A binder for this site on a cupin domain-containing protein from an unclassified Sphingobium faced a mixed chemical problem. The surface combined a strand edge, with backbone groups open to hydrogen bonding, and a loop rich in alanine, serine and proline, with lysines and histidines nearby. Every structure and outcome described here was computed, and none was measured.

Target sequence: MADEPEGSTTLLLEATSSWNDVKYSAYPSGRPKLTTVRMTIPANSKLHWHKHLMPNAAYFVSGELKVEERETGRTATYHAGQAFAESIDNVHRGVTGKEPVVAIVAYAGAEGKALSVPSANEGVADD

Starting binder, an 84-residue minibinder: GERRVTIEVEESNDDGDVYQINVTEESDDEKIIYPPQIVNIDDQADLDALAFELRQYMVEFKDNPEALERFERLLRAVLERKRQ

The two are predicted to dock like this:
């Protein structure tokens, strides 16, 4: 019989720049406001082009998400058990395949700062 | 296929002061999800941010009268809430 449980810590993400190499320069000014959401993106869907005004990180609970940077067309793909750092002030989107995606996203924001800003006026409409 | 826009507002916590706004576009072969907007309706700064975002959605959907009307109604409700 085990006398004590063994704990562990596994590093999932440590970043000073985003998945697409956009450097983080500072947290937003103002009173900090942390927001953590559980986000579900249906299968065969696109999470519309948008950008963030603060550092944020996602951990993927299930599914597989392709993230895409609009300016360069650069992509990366993440699946359950992985985390990634999203870019600040840089337009990107997410694309799901045959499975829905569930992610936990933590935003290190500030009061009065929207979590995301849609970039529809400059979006690529062909997708 | 006809493109349908859905705008949903739902309580995001049990205290009744945080709401989530979800916007989607659907057609026969495409589903587009807009990043959700989170608002604490008792927080003036949150209401300011939401009003800004709703105006951006109105620009995005300027050619869709039905969606425009719904975003305008939400914006009016936000502005009324700001006045208490």
């Amino acid at each position: 019989m085990a006398d004590e449980p063994e704990g562990s810590t596994t590093l999932l993400l440590e970043a000073t720049s985003s998945w697409n190499d956009v450097k983080y320069s500072a947290y937003p000014s103002g009173r900090p406001k942390l927001t953590t959401v559980r986000m579900t993106i249906p299968a065969n869907s696109k999470l519309h082009w948008h950008k963030h005004l603060m550092p944020n990180a996602a951990y993927f609970v299930s599914g597989e998400l392709k993230v895409e940077e609009r300016e360069t067309g650069r992509t990366a793909t993440y699946h359950a058990g992985q985390a990634f750092a999203e870019s600040i002030d840089n337009v990107h989107r997410g694309v799901t395949g045959k499975e829905p995606v569930v992610a936990i996203v933590a935003y290190a924001g500030a009061e009065g700062k929207a979590l995301s800003v849609p970039s529809a006026n400059e979006g690529v409409a062909d997708d | 296929g006809e493109r349908r826009v859905t705008i949903e507002v739902e309580e995001s916590n049990d205290d009744g002061d945080v709401y989530q706004i979800n916007v989607t576009e659907e057609s026969d072969d495409e589903k587009i999800i807009y990043p959700p907007q989170i608002v604490n309706i008792d927080d003036q700064a949150d209401l300011d941010a939401l009003a800004f975002e709703l105006r951006q959605y109105m620009v995005e959907f300027k050619d869709n009268p039905e969606a425009l009307e719904r975003f305008e109604r939400l914006l009016r409700a936000v502005l009324e809430r700001k006045r208490q």

The binder's third strand paired with target Lys46 and His48, while its first helix lay along the target loop from Glu111 to Ala120. Each variant was made from, and compared with, the best design so far, called the template.

With alanine 49 and glutamate 53 both swapped to arginine, the complex was predicted to be less stable. In the helix, Arg49 kept target Ala114 but lost Gly112, and position 53 moved from Ala114 to Pro118. The salt bridge from binder Asp46 to target Lys33 also disappeared. Added positive charge may have been unwelcome near the target's lysines, though neither swap was tested alone.

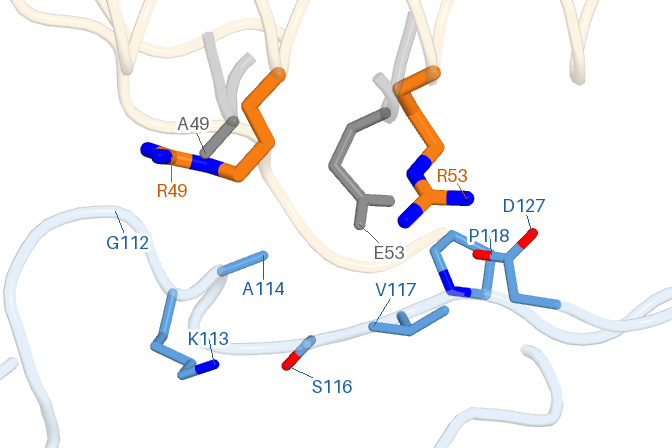
Alanine 49 and glutamate 53 to arginine near target Ala114 and Pro118, with old side chains gray, new ones orange and target residues blue. Each close-up shows one of several predicted models, with close polar atoms joined by dashes; the text follows the consensus of the predictions, so the two can differ.

According to the model, tyrosine 57 to serine likely diminished binding. The tyrosine had rested against target Pro118, whereas serine made no lasting contact. Aromatic rings stack well on proline, and serine was presumably too short to cover it.

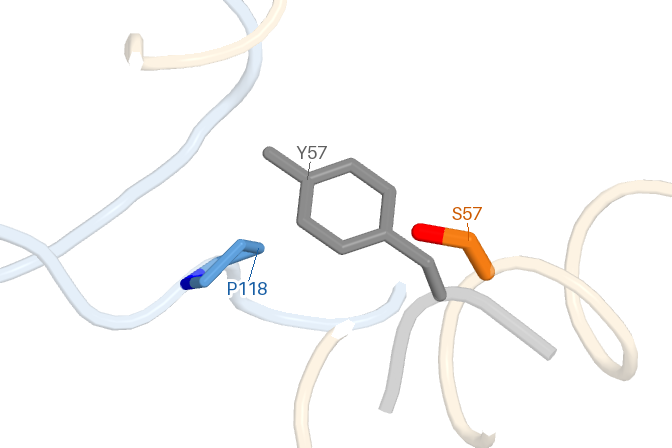
Tyrosine 57 to serine beside target Pro118.

The proline 35 to alanine variant was predicted to bind less strongly. Sitting in the loop after the binder's third strand, the proline had nestled against target Leu47, His50 and Ser116; alanine only grazed Ser116. The ring likely both filled this space and stiffened the loop.

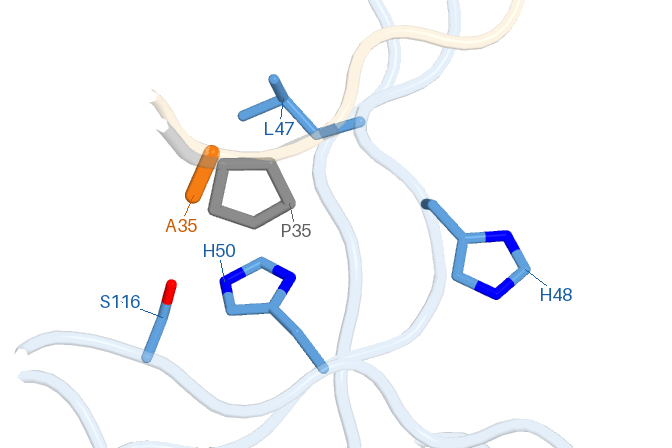
Proline 35 to alanine among target Leu47, His50 and Ser116.

Swapping both lysine 31 and glutamine 37 to arginine gave a less stable modelled complex. On the strand, Arg31 kept the backbone pairing with target Lys46 and added hydrogen bonds to Ser45 and the Ala43 backbone. In the loop, Arg37 lost glutamine's faint contact with target Ala114 and Ser116. That made position 37 the likelier culprit, although the swaps were not separated.

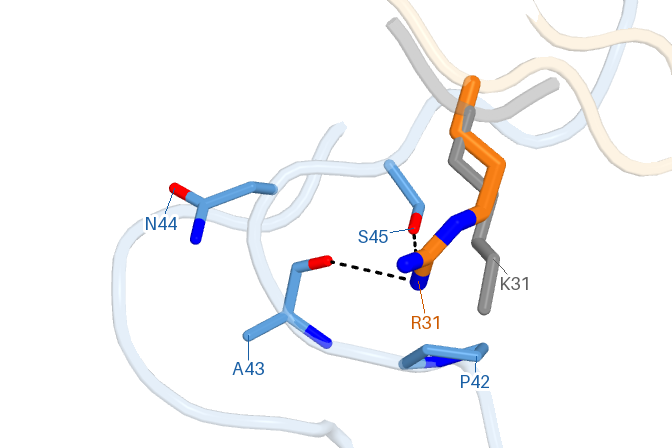
Lysine 31 to arginine near target Ala43 and Ser45.

Isoleucine 32 to valine with glutamine 37 to asparagine likely enhanced binding in the model. Val32 touched target His48 as isoleucine had. Asn37 settled against target Ala114 and hydrogen-bonded to the backbone of Leu115 and Ser116, suggesting that the shorter amide suited the distance to that loop. This variant became the template.

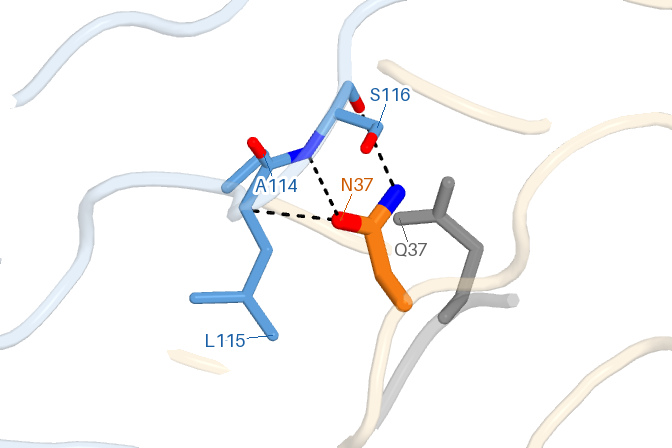
Glutamine 37 to asparagine beside target Ala114, Leu115 and Ser116.

The variant with tyrosine 34 to aspartate and aspartate 46 to asparagine was expected to bind far less strongly, and could not be placed reliably on the target. In the template, Tyr34 on the strand lay against target His48 and Pro118, and Asp46 in the helix paired with Lys33. Losing either the ring or the charge could have been responsible.

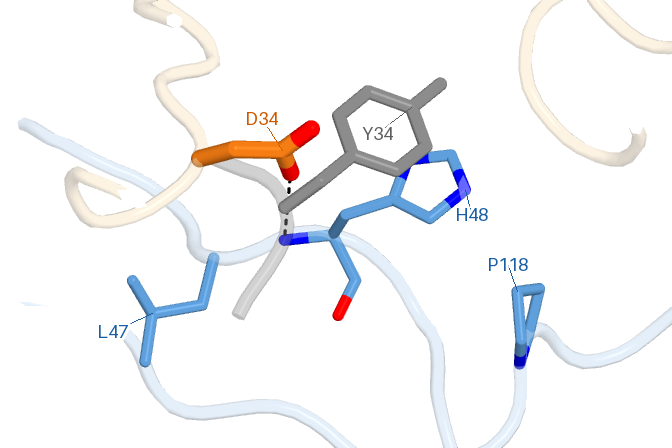
Tyrosine 34 to aspartate near target His48 and Pro118.

With glutamate 30 to glutamine and glutamate 60 to serine, the predicted complex was far less stable and its arrangement uncertain. Glu30 on the strand had formed a salt bridge with target Lys46, and Glu60 in the helix had hydrogen-bonded to His48. Neutral glutamine could not supply the charge, and serine had much less reach, but their shares of the loss were unknown.

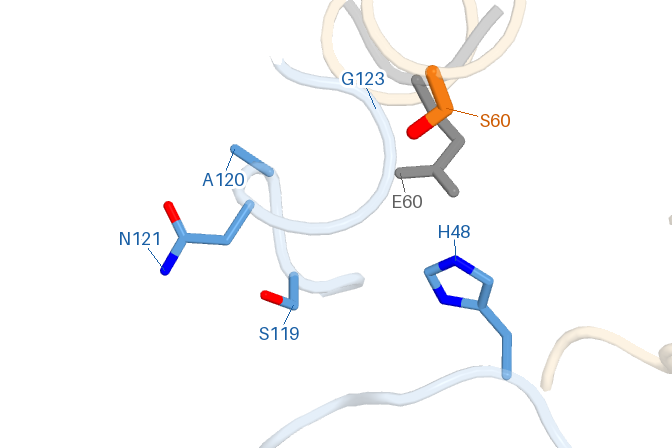
Glutamate 60 to serine near target His48 and Ala120.

By the model's account, lysine 31 to methionine with alanine 49 to serine likely had little effect on binding. Met31 preserved the backbone pairing with target Lys46, which needed no particular side chain. Ser49 traded light contact with target Gly112 and Ala114 for a hydrogen bond to the Ala114 backbone, perhaps only repaying the cost of shedding water. The template stayed.

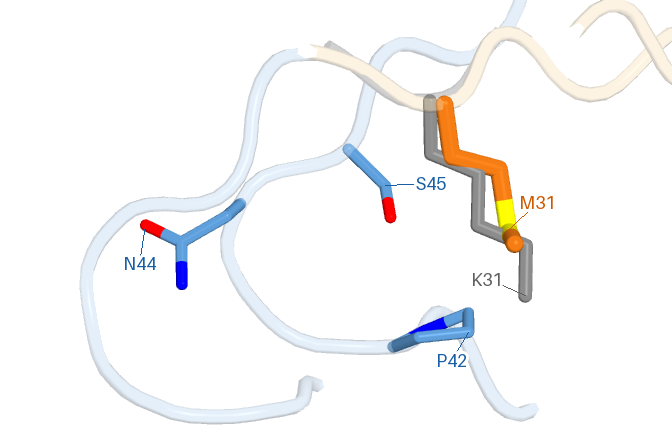
Lysine 31 to methionine near target Pro42 and Ser45.

The variant with lysine 31 to glutamate and aspartate 46 to valine was predicted to bind much less strongly, with no dependable placement. It reversed a charge on the strand paired with target Lys46 and removed the helix's acidic partner for Lys33. Either change might have unsettled the interface.

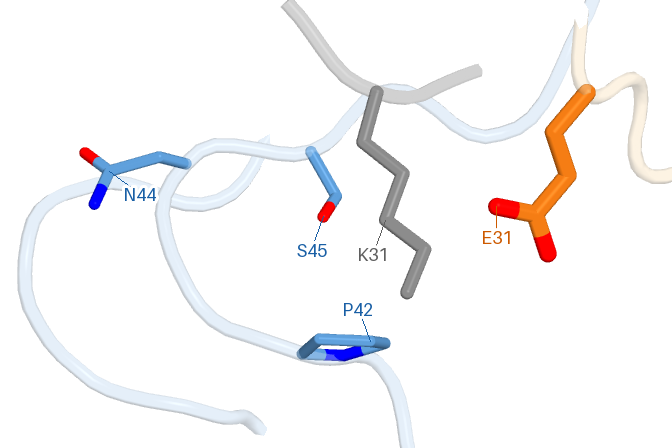
Lysine 31 to glutamate, laid onto the earlier design's pose, near target Pro42 and Ser45.

Aspartate 46 to tyrosine with lysine 62 to phenylalanine made the computed complex far less stable, and left its geometry in doubt. Lys62, in a binder loop, had only brushed target Glu122, so the lost salt bridge between Asp46 and target Lys33 seemed the more plausible cause.

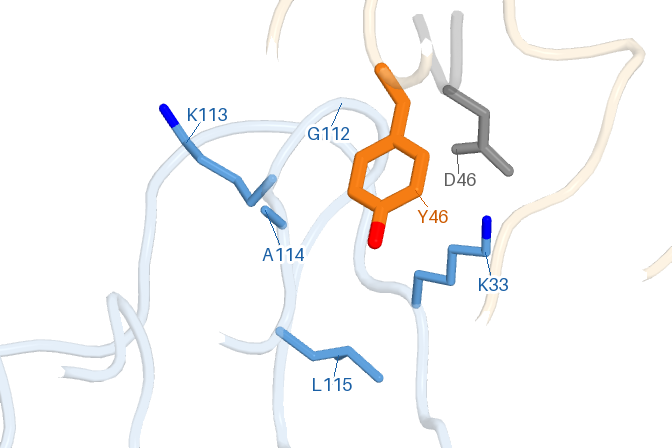
Aspartate 46 to tyrosine near target Lys33 and Lys113.

The model indicated that isoleucine 38 to threonine likely weakened binding. This loop residue had lightly touched target Val37 and Leu115. Threonine lost those contacts, and its neighbor Asn37 no longer lay against target Ala114. A smaller, more polar side chain apparently suited this greasy patch less well.

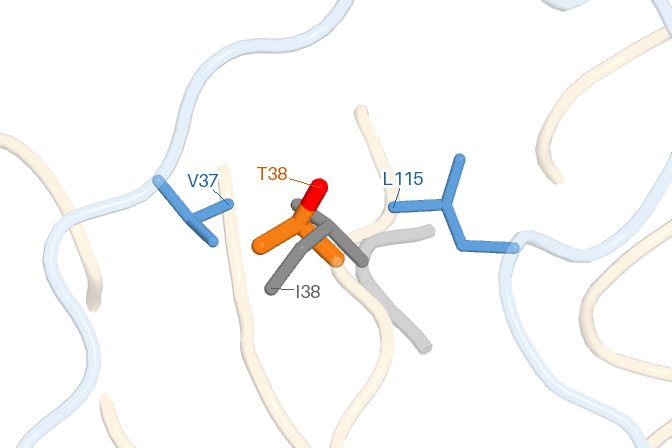
Isoleucine 38 to threonine near target Val37 and Leu115.

The variant with lysine 31 to arginine and glutamate 60 to isoleucine was expected to bind more strongly. Arg31 kept the strand pairing and leaned on target Ser45. Ile60 gave up target His48 to lie across Pro118, Ser119 and Ala120, while binder Tyr34 gained a hydrogen bond to His48. Nonpolar bulk plausibly suited that stretch of loop, though the credit could not be divided. Both swaps entered the template.

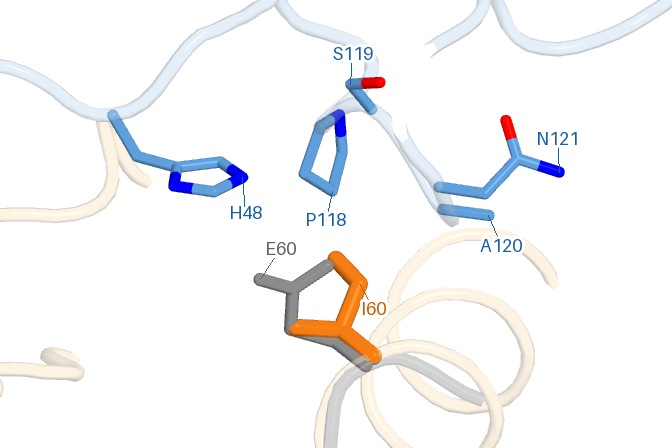
Glutamate 60 to isoleucine near target His48, Pro118, Ser119 and Ala120.

With arginine 31 to asparagine and glutamine 56 to phenylalanine, the complex was expected to be far less stable. Asn31 hydrogen-bonded to target Ser45, and Phe56 in the helix reached Val117 as well as Pro118. However, the binder shifted, Asn37 lost its hydrogen bonds to the target backbone, and Phe52 left Val117. The new ring may have crowded the helix out of position.

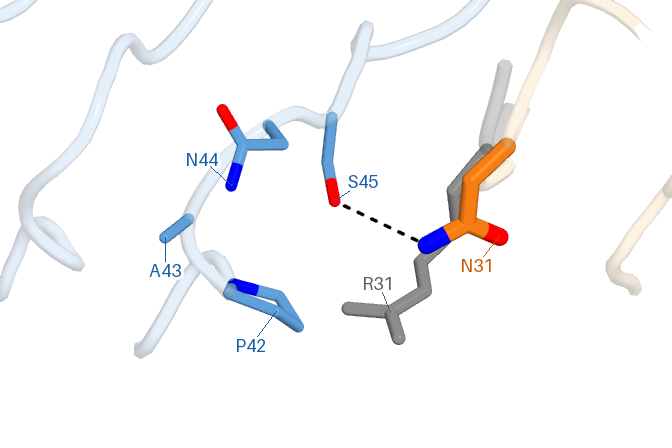
Arginine 31 to asparagine near target Pro42 and Ser45.

In the model, alanine 49 to isoleucine likely enhanced binding. Alanine had reached only target Ala114, whereas isoleucine spread across Gly112, Lys113 and Ala114. It seemed to fill spare room between helix and loop without the charge that arginine had brought. The swap was carried forward.

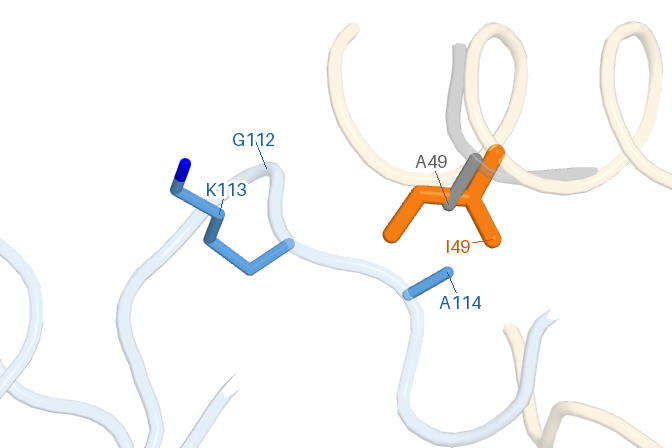
Alanine 49 to isoleucine against target Gly112, Lys113 and Ala114.

The variant with aspartate 46 and tyrosine 57 both swapped to asparagine was predicted to bind far less strongly. Asn46 reduced the salt bridge with target Lys33 to a hydrogen bond, Asn57 scarcely reached Pro118, and binder Val59 lost target Ala120. The helix appeared to have loosened its hold at both ends.

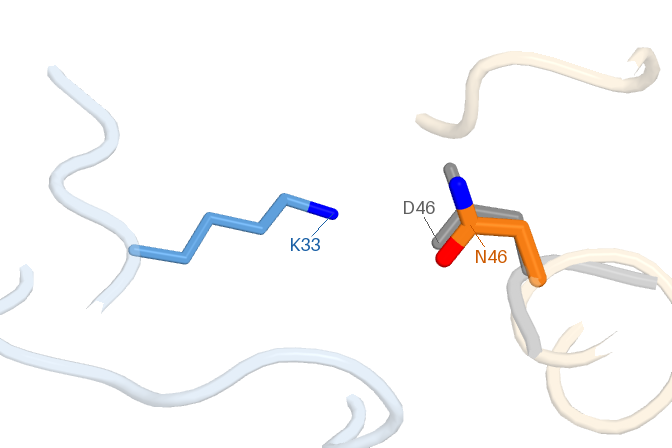
Aspartate 46 to asparagine beside target Lys33.

Returning valine 32 to isoleucine left the predicted complex about as stable as before, and valine was kept. Both branched side chains lay against target His48. This suggested that Asn37 had supplied the earlier gain when positions 32 and 37 changed together.

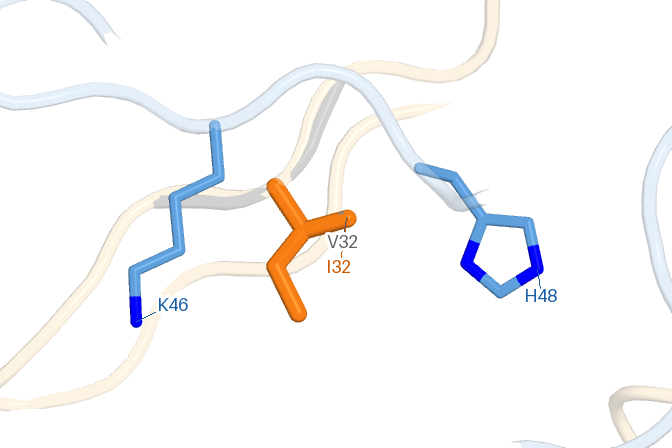
Valine 32 to isoleucine near target Lys46 and His48.

The best design overall carried lysine 31 to arginine, isoleucine 32 to valine, glutamine 37 to asparagine, alanine 49 to isoleucine and glutamate 60 to isoleucine. It was predicted to bind far better than the start, with a confidently modelled interface.

Final binder: GERRVTIEVEESNDDGDVYQINVTEESDDERVIYPPNIVNIDDQADLDILAFELRQYMVIFKDNPEALERFERLLRAVLERKRQ

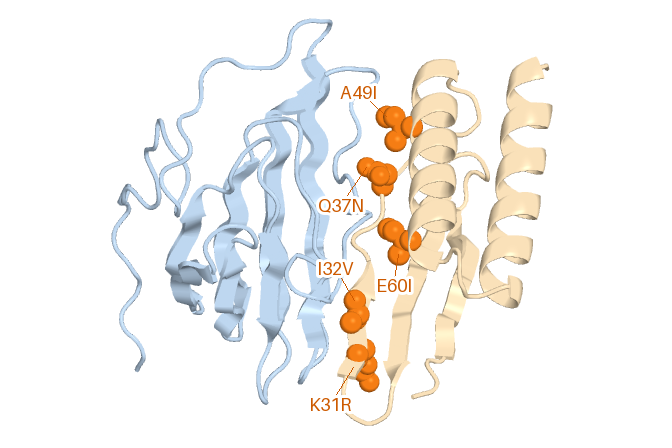
The final complex, with the target pale blue, the binder pale orange and side chains that differ from the start as orange spheres.

The predictions favored a binder strand paired with target Lys46 and His48, with valine or isoleucine at 32 and Ile33 against target Pro42 and Leu47. In the following loop they favored proline at 35, a short amide at 37 for the target backbone and a nonpolar residue at 38. Along the helix they favored isoleucine at 49 and an aromatic ring at 57, over target Pro118.

From paired swaps, they more tentatively favored arginine at 31, isoleucine at 60, tyrosine at 34, and acids at 30 and 46 facing target Lys46 and Lys33. Every variant lacking Asp46 fared far worse, although each carried a second swap. The changes to avoid were removing those acids, shrinking positions 35, 38 or 57 and, less certainly, placing arginine at 37, 49 or 53 or phenylalanine at 56.